A nanobody against a terminase large subunit domain

A glutamate stood out at this site, set on a helix just ahead of two methionines and close to a short, greasy strand. It belonged to the gp17-like C-terminal domain of a terminase large subunit from an unclassified Planctomycetota organism, and the binder was a nanobody. Every structure and binding outcome here came from computation, not experiment.

The target: MMDWLFKSGSETRLVKRYQRLRQIGRQLNNETLPRYLPRSAFETCARKLGLWHRGTLVFDSEDEMGVLMDYCLHDFRPKAGNAVQQYAAEANPDPGSDEYAVLKAMLESFYTVVQVKRVVPGVGIGVADLWAPGCEYLLVDIGFSGSAREGWMLATRILPFAGFVTTSGTGLPVDAGTLKEIQRTILPRHRTDKDGRCQLHGGRQKAADLAAGIIRLCLSRHAMKRIRYVDAPRPPGG

The starting nanobody: DVQLVESGGGLVQPGGSLRLSCAASESSYGIQMVAWYRQGPGEQRELVAVIFLDRPTFYADSVKGRFTISRDNAKNMVYLLMSNLRPEDTAVYYCNRFRGGPWGQGTQVTVSS

A model of the two together, with the target as the first chain:
């Protein structure tokens, strides 16, 4: 049952909980989890995402660096597990804590394309998961609730919580042409649940390939625009 | 919580150089990614360069080959050496944790003849 908001009191409690969880997630993403990434993770992941050009990382926005970091933390999976798995095993937080809730959501997270179906001002957006037919989420994001419009599509990582989801803090806009290319290129290689029920995706080798495929196609279409915009002469001095 | 403070901006002629400093209030070892950003007049803030604790540096294409980011963990400092400055480099420069906040006041760099 996805009845997330009928009363103003429930909205206030949800937003306050979201804000606490988001603060913890930002600290984990920016300070704690990166410690578990080996040096090789960034080059390996950048190559998979099409961000490695002529021996270096090339970006034109903070969002691209954020997308790379997100992919590294979740989808670079050495034998010891990804960065989230490694930290969660070491920290072993109290099951009643907000840190536990965030780590659990990160462990259950999945990359997908969502479409905005409705806007809930001051709270978030109702989205449909285009890789899990029949699944809709309340995506809590106060800032995005102020600018989002129905029909917009976003490629992002979904962190599931009880009664709502968040993003990992990064995302890529998806237009109709890009979606069509993703569907033609990626879907034959990956399968969704046949029932269309709201079952959350699991983190597997195929999940990392799906994420990379989506990201790579989104970035390649933006790379054409970056080429028109770029006039820098050369790589950094070594 | 570690605080980051920018300094070293100023007025410089085209082709000149400046070195910006980013001072941490305490050990910056726990900060994995420190970035320099800039915001020109009427523009959105943009990422310029990123340095990881012990990893290679990354640069925006517009500054690659002219700017160098570096880190001195013993002094809790991150630097941005800017060479061959152009008028379009005129901006307020900020250092911050990558995707962190809140923002400092920044340091003004003006490239003018």
């Amino acid at each position: 049952m996805m009845d997330w908001l009928f009363k103003s009191g429930s909205e206030t409690r949800l937003v306050k909980r979201y804000q606490r969880l988001r603060q913890i997630g930002r600290q984990l993403n920016n300070e704690t989890l990166p410690r578990y990434l080996p040096r090789s993770a960034f080059e390996t992941c950048a190559r998979k995402l099409g961000l490695w050009h002529r021996g270096t990382l090339v970006f034109d926005s903070e969002d691209e660096m954020g997308v790379l970091m997100d992919y590294c933390l979740h989808d670079f999976r050495p034998k010891a597990g990804n960065a989230v798995q490694q930290y969660a095993a070491e920290a072993n937080p109290d099951p009643g804590s907000d840190e536990y809730a965030v780590l659990k959501a990160m462990l259950e997270s999945f990359y997908t394309v969502v479409q905005v179906k409705r806007v809930v001002p001051g709270v978030g957006i109702g989205v449909a998961d285009l890789w899990a037919p029949g699944c809709e989420y309340l995506l809590v994001d106060i800032g995005f609730s102020g600018s989002a419009r129905e029909g917009w599509m976003l490629a992002t990582r979904i962190l599931p919580f009880a009664g709502f989801v968040t993003t990992s803090g990064t995302g890529l806009p998806v237009d109709a042409g890009t979606l069509k290319e993703i569907q033609r290129t990626i879907l034959p290689r990956h399968r969704t649940d046949k029932d269309g029920r709201c079952q959350l995706h699991g983190g597997r080798q195929k999940a990392a390939d799906l994420a990379a495929g989506i990201i790579r196609l989104c970035l390649s279409r933006h790379a054409m625009k970056r080429i028109r915009y770029v006039d820098a002469p050369r790589p950094p001095g070594g | 919580d570690v605080q980051l403070v920018e300094s070293g901006g100023g007025l410089v002629q085209p082709g000149g150089s400046l070195r910006l400093s980013c001072a941490a209030s305490e050990s910056s070892y726990g900060i994995q990614m420190v970035a320099w950003y800039r915001q020109g007049p009427g523009e959105q803030r943009e990422l310029v360069a990123v340095i990881f604790l012990d990893r290679p540096t990354f640069y925006a294409d517009s500054v690659k080959g002219r700017f160098t980011i570096s880190r001195d963990n013993a002094k809790n400092m991150v630097y941005l050496l800017m060479s061959n400055l152009r008028p379009e480099d005129t901006a307020v420069y900020y250092c911050n944790r990558f995707r962190g906040g809140p923002w400092g006041q920044g340091t003004q760099v003006t490239v003018s003849s």

Residues were numbered sequentially along each chain, not by an antibody scheme. That glutamate, target Glu62, met the binder's Tyr37, Leu47, Phe98 and Arg99. Binder Phe58 lay on the strand at target Leu57 and Phe59, and binder Arg97 formed a salt bridge with target Glu31. Each trial modified the current lead, initially this design.

In the first trial, the binder was altered by glutamate in place of Pro56, and its predicted grip loosened greatly. This CDR2 proline had only grazed target Arg39, and the variant had no reliable pose. A nearby positive charge did not make an acid welcome, perhaps because the loop needed proline's rigidity.

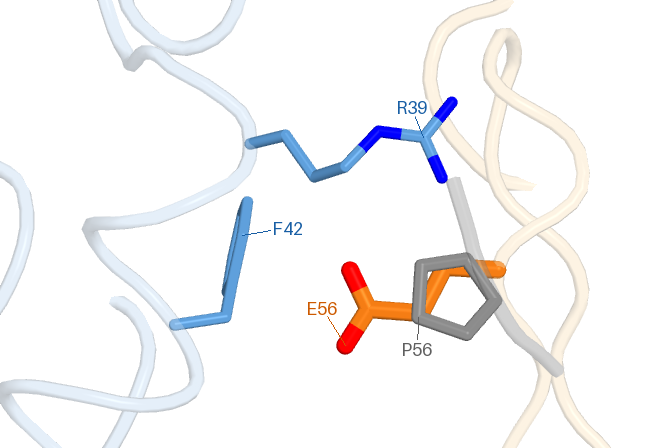
Glutamate in place of Pro56, laid onto the earlier pose near target Arg39 and Phe42, with the old side chain gray, the new one orange and target residues blue. Each close-up shows one of several predicted models, with close polar atoms joined by dashes; the description keeps to bonds found in a majority of the models.

According to the prediction, phenylalanine in place of Gln32, methionine in place of Phe58 and leucine in place of Arg99 together made the binder far worse at holding the target. Gln32 had rested on target Pro34 and Arg35, Phe58 on the strand, and Arg99 had hydrogen-bonded to target Glu62 and Gly169. No dependable pose emerged, and no single change could be blamed.

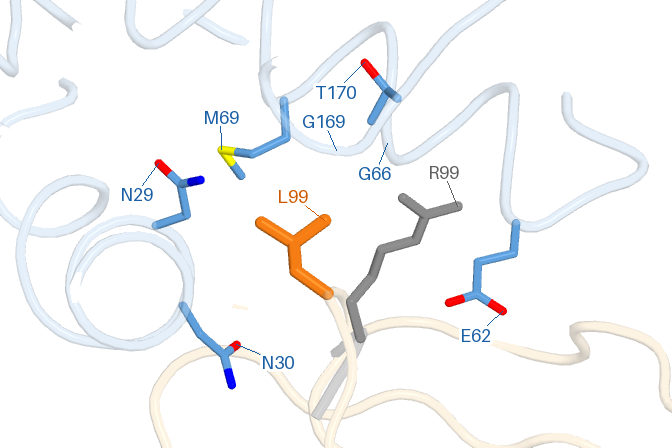
Leucine in place of Arg99, near target Asn30, Glu62 and Gly169.

What threonine in place of Phe52 did to modelled binding was weaken it. The CDR2 ring had packed against target Phe42, and without it the placement became uncertain. A small polar side chain probably could not cover that hydrophobic surface.

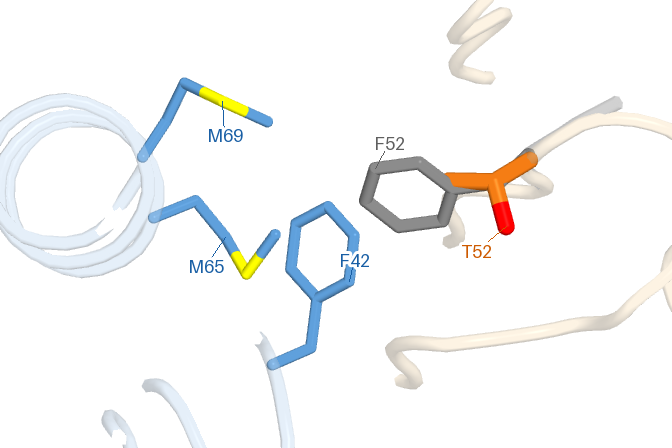
Threonine in place of Phe52, laid onto the earlier pose beside target Phe42, Met65 and Met69.

Next came tyrosine in place of Asp54: a worse binder, by prediction. The aspartate had just brushed target Arg39, and the variant found no convincing pose. So faint a contact did little to explain the decline.

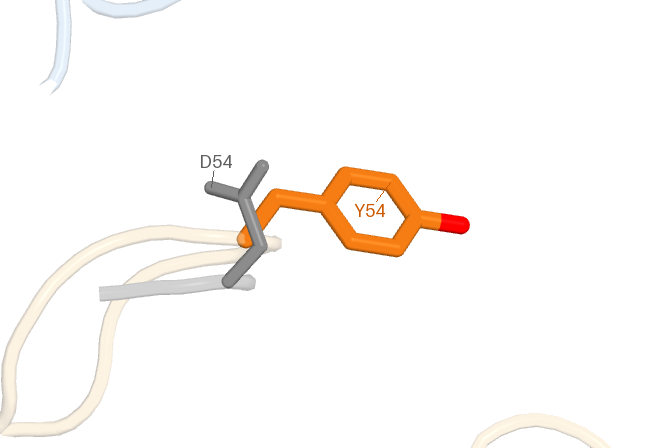
Tyrosine in place of Asp54, with no target residue close enough to draw.

With tryptophan in place of Phe58, computed affinity fell below the current lead's. Phenylalanine had fitted against target Leu57 and Phe59, whereas tryptophan gave no trustworthy pose. The larger ring may have crowded the strand.

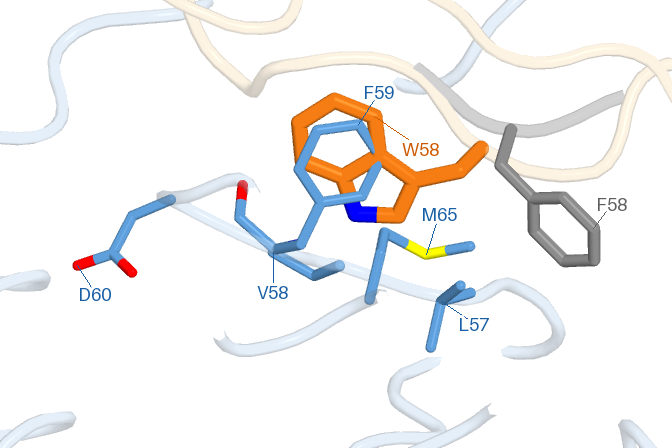
Tryptophan in place of Phe58, laid onto the earlier pose by target Leu57, Phe59 and Met65.

The binder was then altered by glutamate in place of Gly30, and its predicted grip loosened. This CDR1 glycine had skimmed target Glu31 and Arg35, and the variant could not be placed securely. Repulsion from Glu31 or lost backbone freedom might have been responsible.

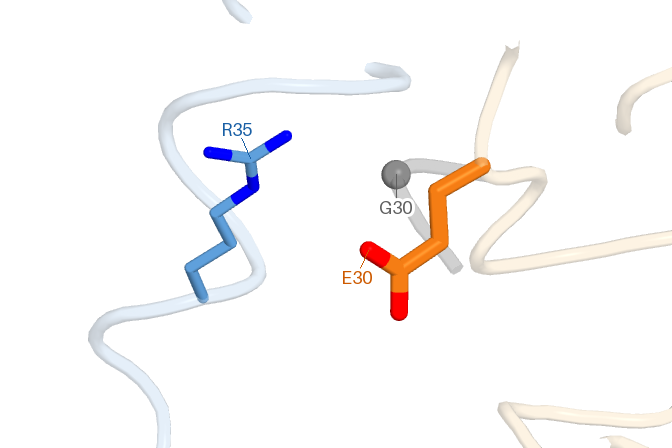
Glutamate in place of Gly30, laid onto the earlier pose near target Arg35.

According to the prediction, lysine in place of Arg99 made the binder worse at holding the target. The CDR3 arginine had lain on target Glu62 and reached the backbone of target Gly169, while lysine left the pose unresolved. Charge alone apparently could not replace arginine's length and broad hydrogen-bonding tip.

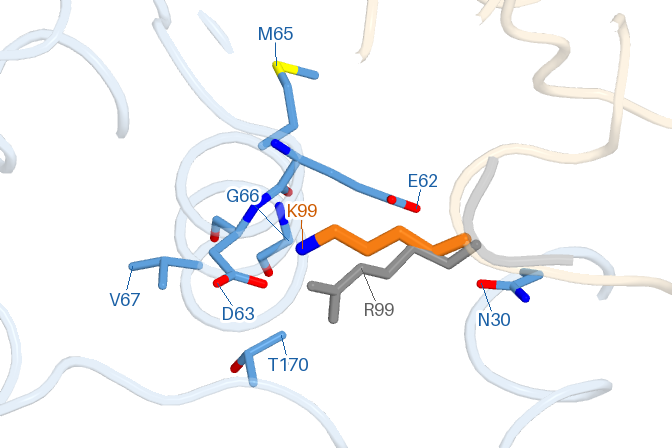
Lysine in place of Arg99, laid onto the earlier pose near target Asn30, Glu62 and Thr170.

What isoleucine in place of Met33, alanine in place of Phe58 and tyrosine in place of Phe98 did to modelled binding was strengthen it greatly. Position 33 moved from target Met69 to Asn30 and Pro34. Alanine still touched target Leu57 and Phe59, and Tyr98 kept target Met65 while leaving Glu62. Binder Pro56 gained target Phe42, although binder Asp61 came near the like charge of target Asp60. The binder seemed to have reseated, but the credit could not be divided. All three changes entered the current lead.

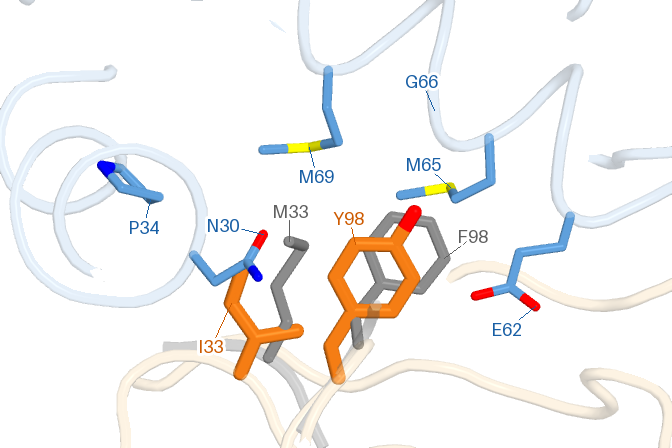
Tyrosine in place of Phe98 and isoleucine in place of Met33, among target Asn30, Pro34, Glu62, Met65 and Met69.

Then came asparagine in place of Asp54: a better binder, by prediction, and the change was kept. Both residues hydrogen-bonded through their backbone to target Arg39, so the contacts did not explain the gain. A neutral amide may have been easier to bury, and unlike aspartate it could donate a side-chain hydrogen bond.

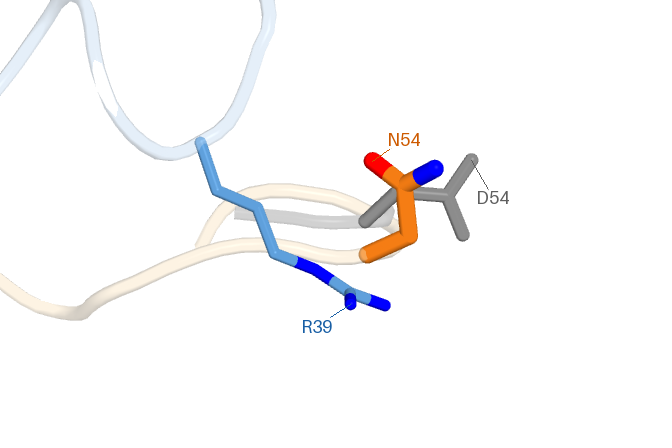
Asparagine in place of Asp54, beside target Arg39.

With isoleucine in place of Gly100, computed affinity rose above the current lead's. Glycine had made no lasting contact, whereas isoleucine settled on target Gln27, Asn30 and Glu31, probably covering helix surface that had been left bare. Binder Tyr37 picked up a hydrogen bond to target Glu62, while Tyr98 left target Met65. This change was also carried forward.

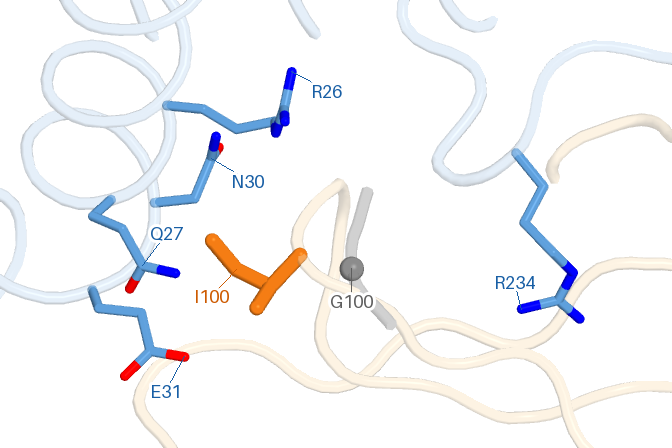
Isoleucine in place of Gly100, against target Arg26, Gln27, Asn30 and Glu31.

The binder was next altered by asparagine in place of Arg97, and its predicted grip loosened sharply. The salt bridge to target Glu31 dwindled to a glancing touch, and binder Ile33 lost target Pro34. New hydrogen bonds from binder Tyr98 to target Asn30 and Gly66 did not compensate, suggesting that the charge pair anchored CDR3.

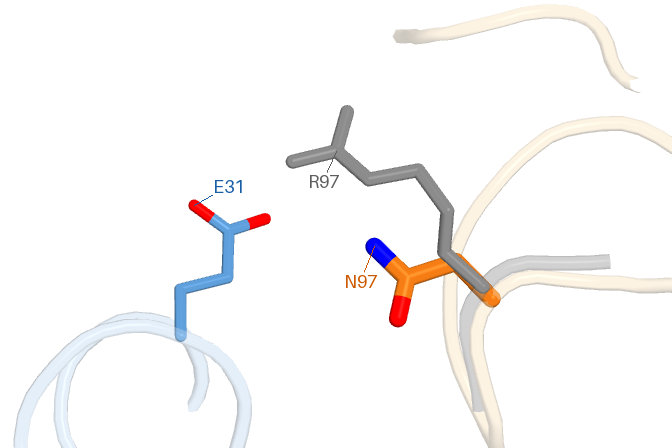
Asparagine in place of Arg97, near target Glu31.

According to the prediction, serine in place of Tyr98 made the binder far worse at holding the target. The tyrosine had by now come to rest on target Glu62, and serine yielded no credible pose. A hydroxyl without the ring presumably left a hollow in the interface.

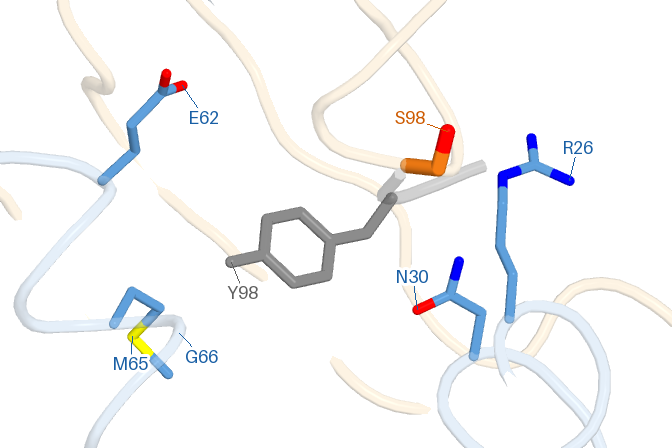
Serine in place of Tyr98, near target Asn30, Glu62 and Met65.

What proline in place of Ala58 did to modelled binding was weaken it greatly. Both packed on target Leu57, Phe59 and Met65. Binder Asn54 lost a hydrogen bond it had acquired to the backbone of target Leu37, while binder Arg55 gained bonds to that stretch. The contacts gave no clear cause, but proline may have strained the adjacent backbone pairing between binder Tyr59 and the target strand.

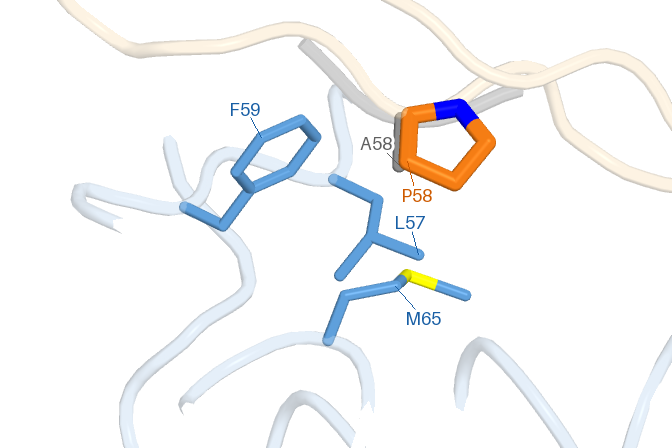
Proline in place of Ala58, against target Leu57, Phe59 and Met65.

Next came lysine in place of Gln32, serine in place of Tyr59 and methionine in place of Tyr98: a far worse binder, by prediction. The originals had engaged target Glu31 and Arg35, the strand backbone, and Glu62, respectively. The variant had no settled pose. Losing the ring at 98 again was a plausible cause, though it was not isolated here.

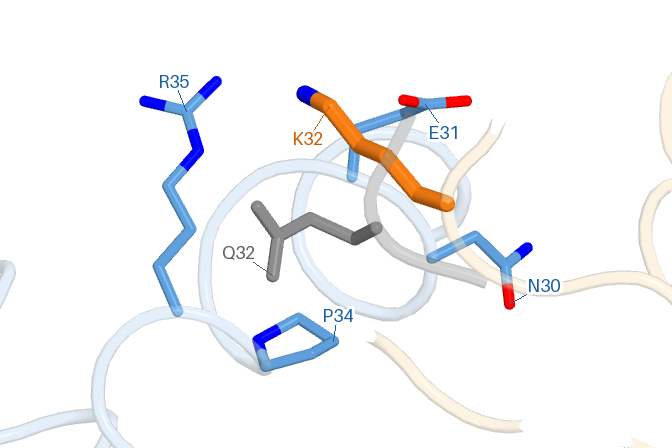
Lysine in place of Gln32, near target Glu31, Pro34 and Arg35.

With aspartate in place of Gly30, proline in place of Ile33 and serine in place of Asn54, computed affinity fell far below the current lead's. Gly30 had skirted target Glu31, Ile33 had packed on target Asn30 and Pro34, and Asn54 had bonded to target Leu37 and Arg39. With no reliable pose and both CDR1 and CDR2 changed, the causes could not be separated.

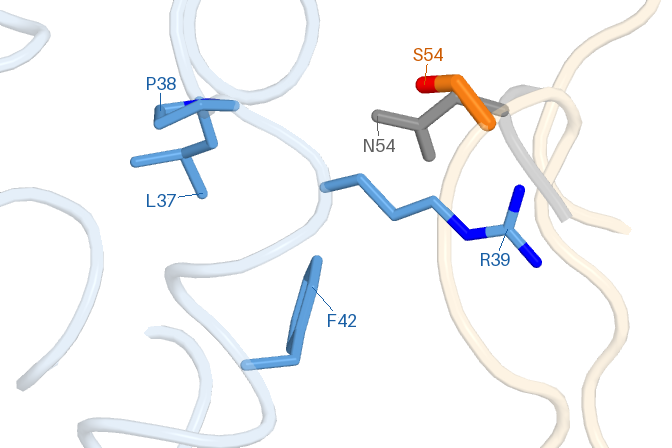
Serine in place of Asn54, near target Leu37, Arg39 and Phe42.

The binder was altered by threonine in place of Gly30, serine in place of Asn54 and leucine in place of Ile100, and its predicted grip loosened greatly. Threonine made no stable contact, while leucine kept isoleucine's partners and added target Arg26. Serine lost the hydrogen bonds to target Leu37 and Arg39, a likely contributor, though it was never tried alone.

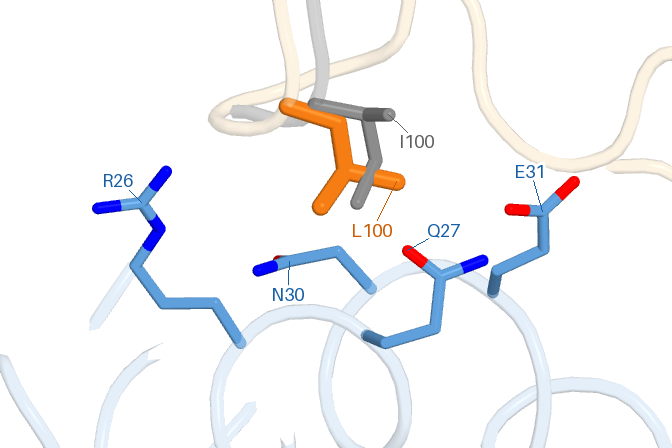
Leucine in place of Ile100, against target Arg26, Gln27, Asn30 and Glu31.

According to the prediction, lysine in place of Arg55 with threonine in place of both Arg97 and Ile100 made the binder far worse at holding the target. Position 55 only grazed target Arg39 either way. Thr97 gave up the salt bridge to target Glu31, and Thr100 retained just target Asn30. Both losses probably counted, and the first echoed the result with asparagine.

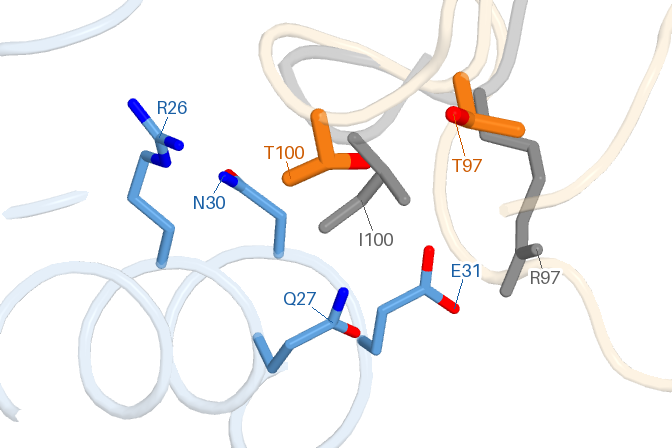
Threonine in place of both Ile100 and Arg97, near target Gln27, Asn30 and Glu31.

The best design overall came from the tenth trial and carried Ile33, Asn54, Ala58, Tyr98 and Ile100. It was predicted to bind far better than the start, with a confidently modelled interface.

Its sequence: DVQLVESGGGLVQPGGSLRLSCAASESSYGIQIVAWYRQGPGEQRELVAVIFLNRPTAYADSVKGRFTISRDNAKNMVYLLMSNLRPEDTAVYYCNRYRIGPWGQGTQVTVSS

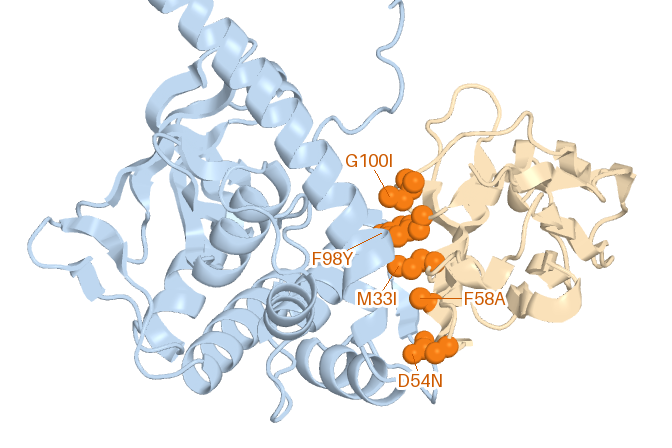
The final complex, with the target pale blue, the binder pale orange and side chains differing from the start as orange spheres.

The predictions favored a binder that met both target glutamates with arginines, Arg97 for Glu31 and Arg99 for Glu62, with Tyr37 and an aromatic ring at 98 also against Glu62. They favored hydrophobic cover from Phe52 and Pro56 over target Phe42, and from isoleucine at 100 along the helix bearing target Asn30. Neutral Asn54 suited the loop at target Leu37 and Arg39. Ile33 and a small Ala58, beside the backbone pairing with the target strand, belonged to the best combination, though neither was tested alone. The changes to avoid were acids at binder positions 30 and 56, tyrosine at 54, tryptophan or proline at 58, lysine at 99, and small polar residues at 52, 97 or 98.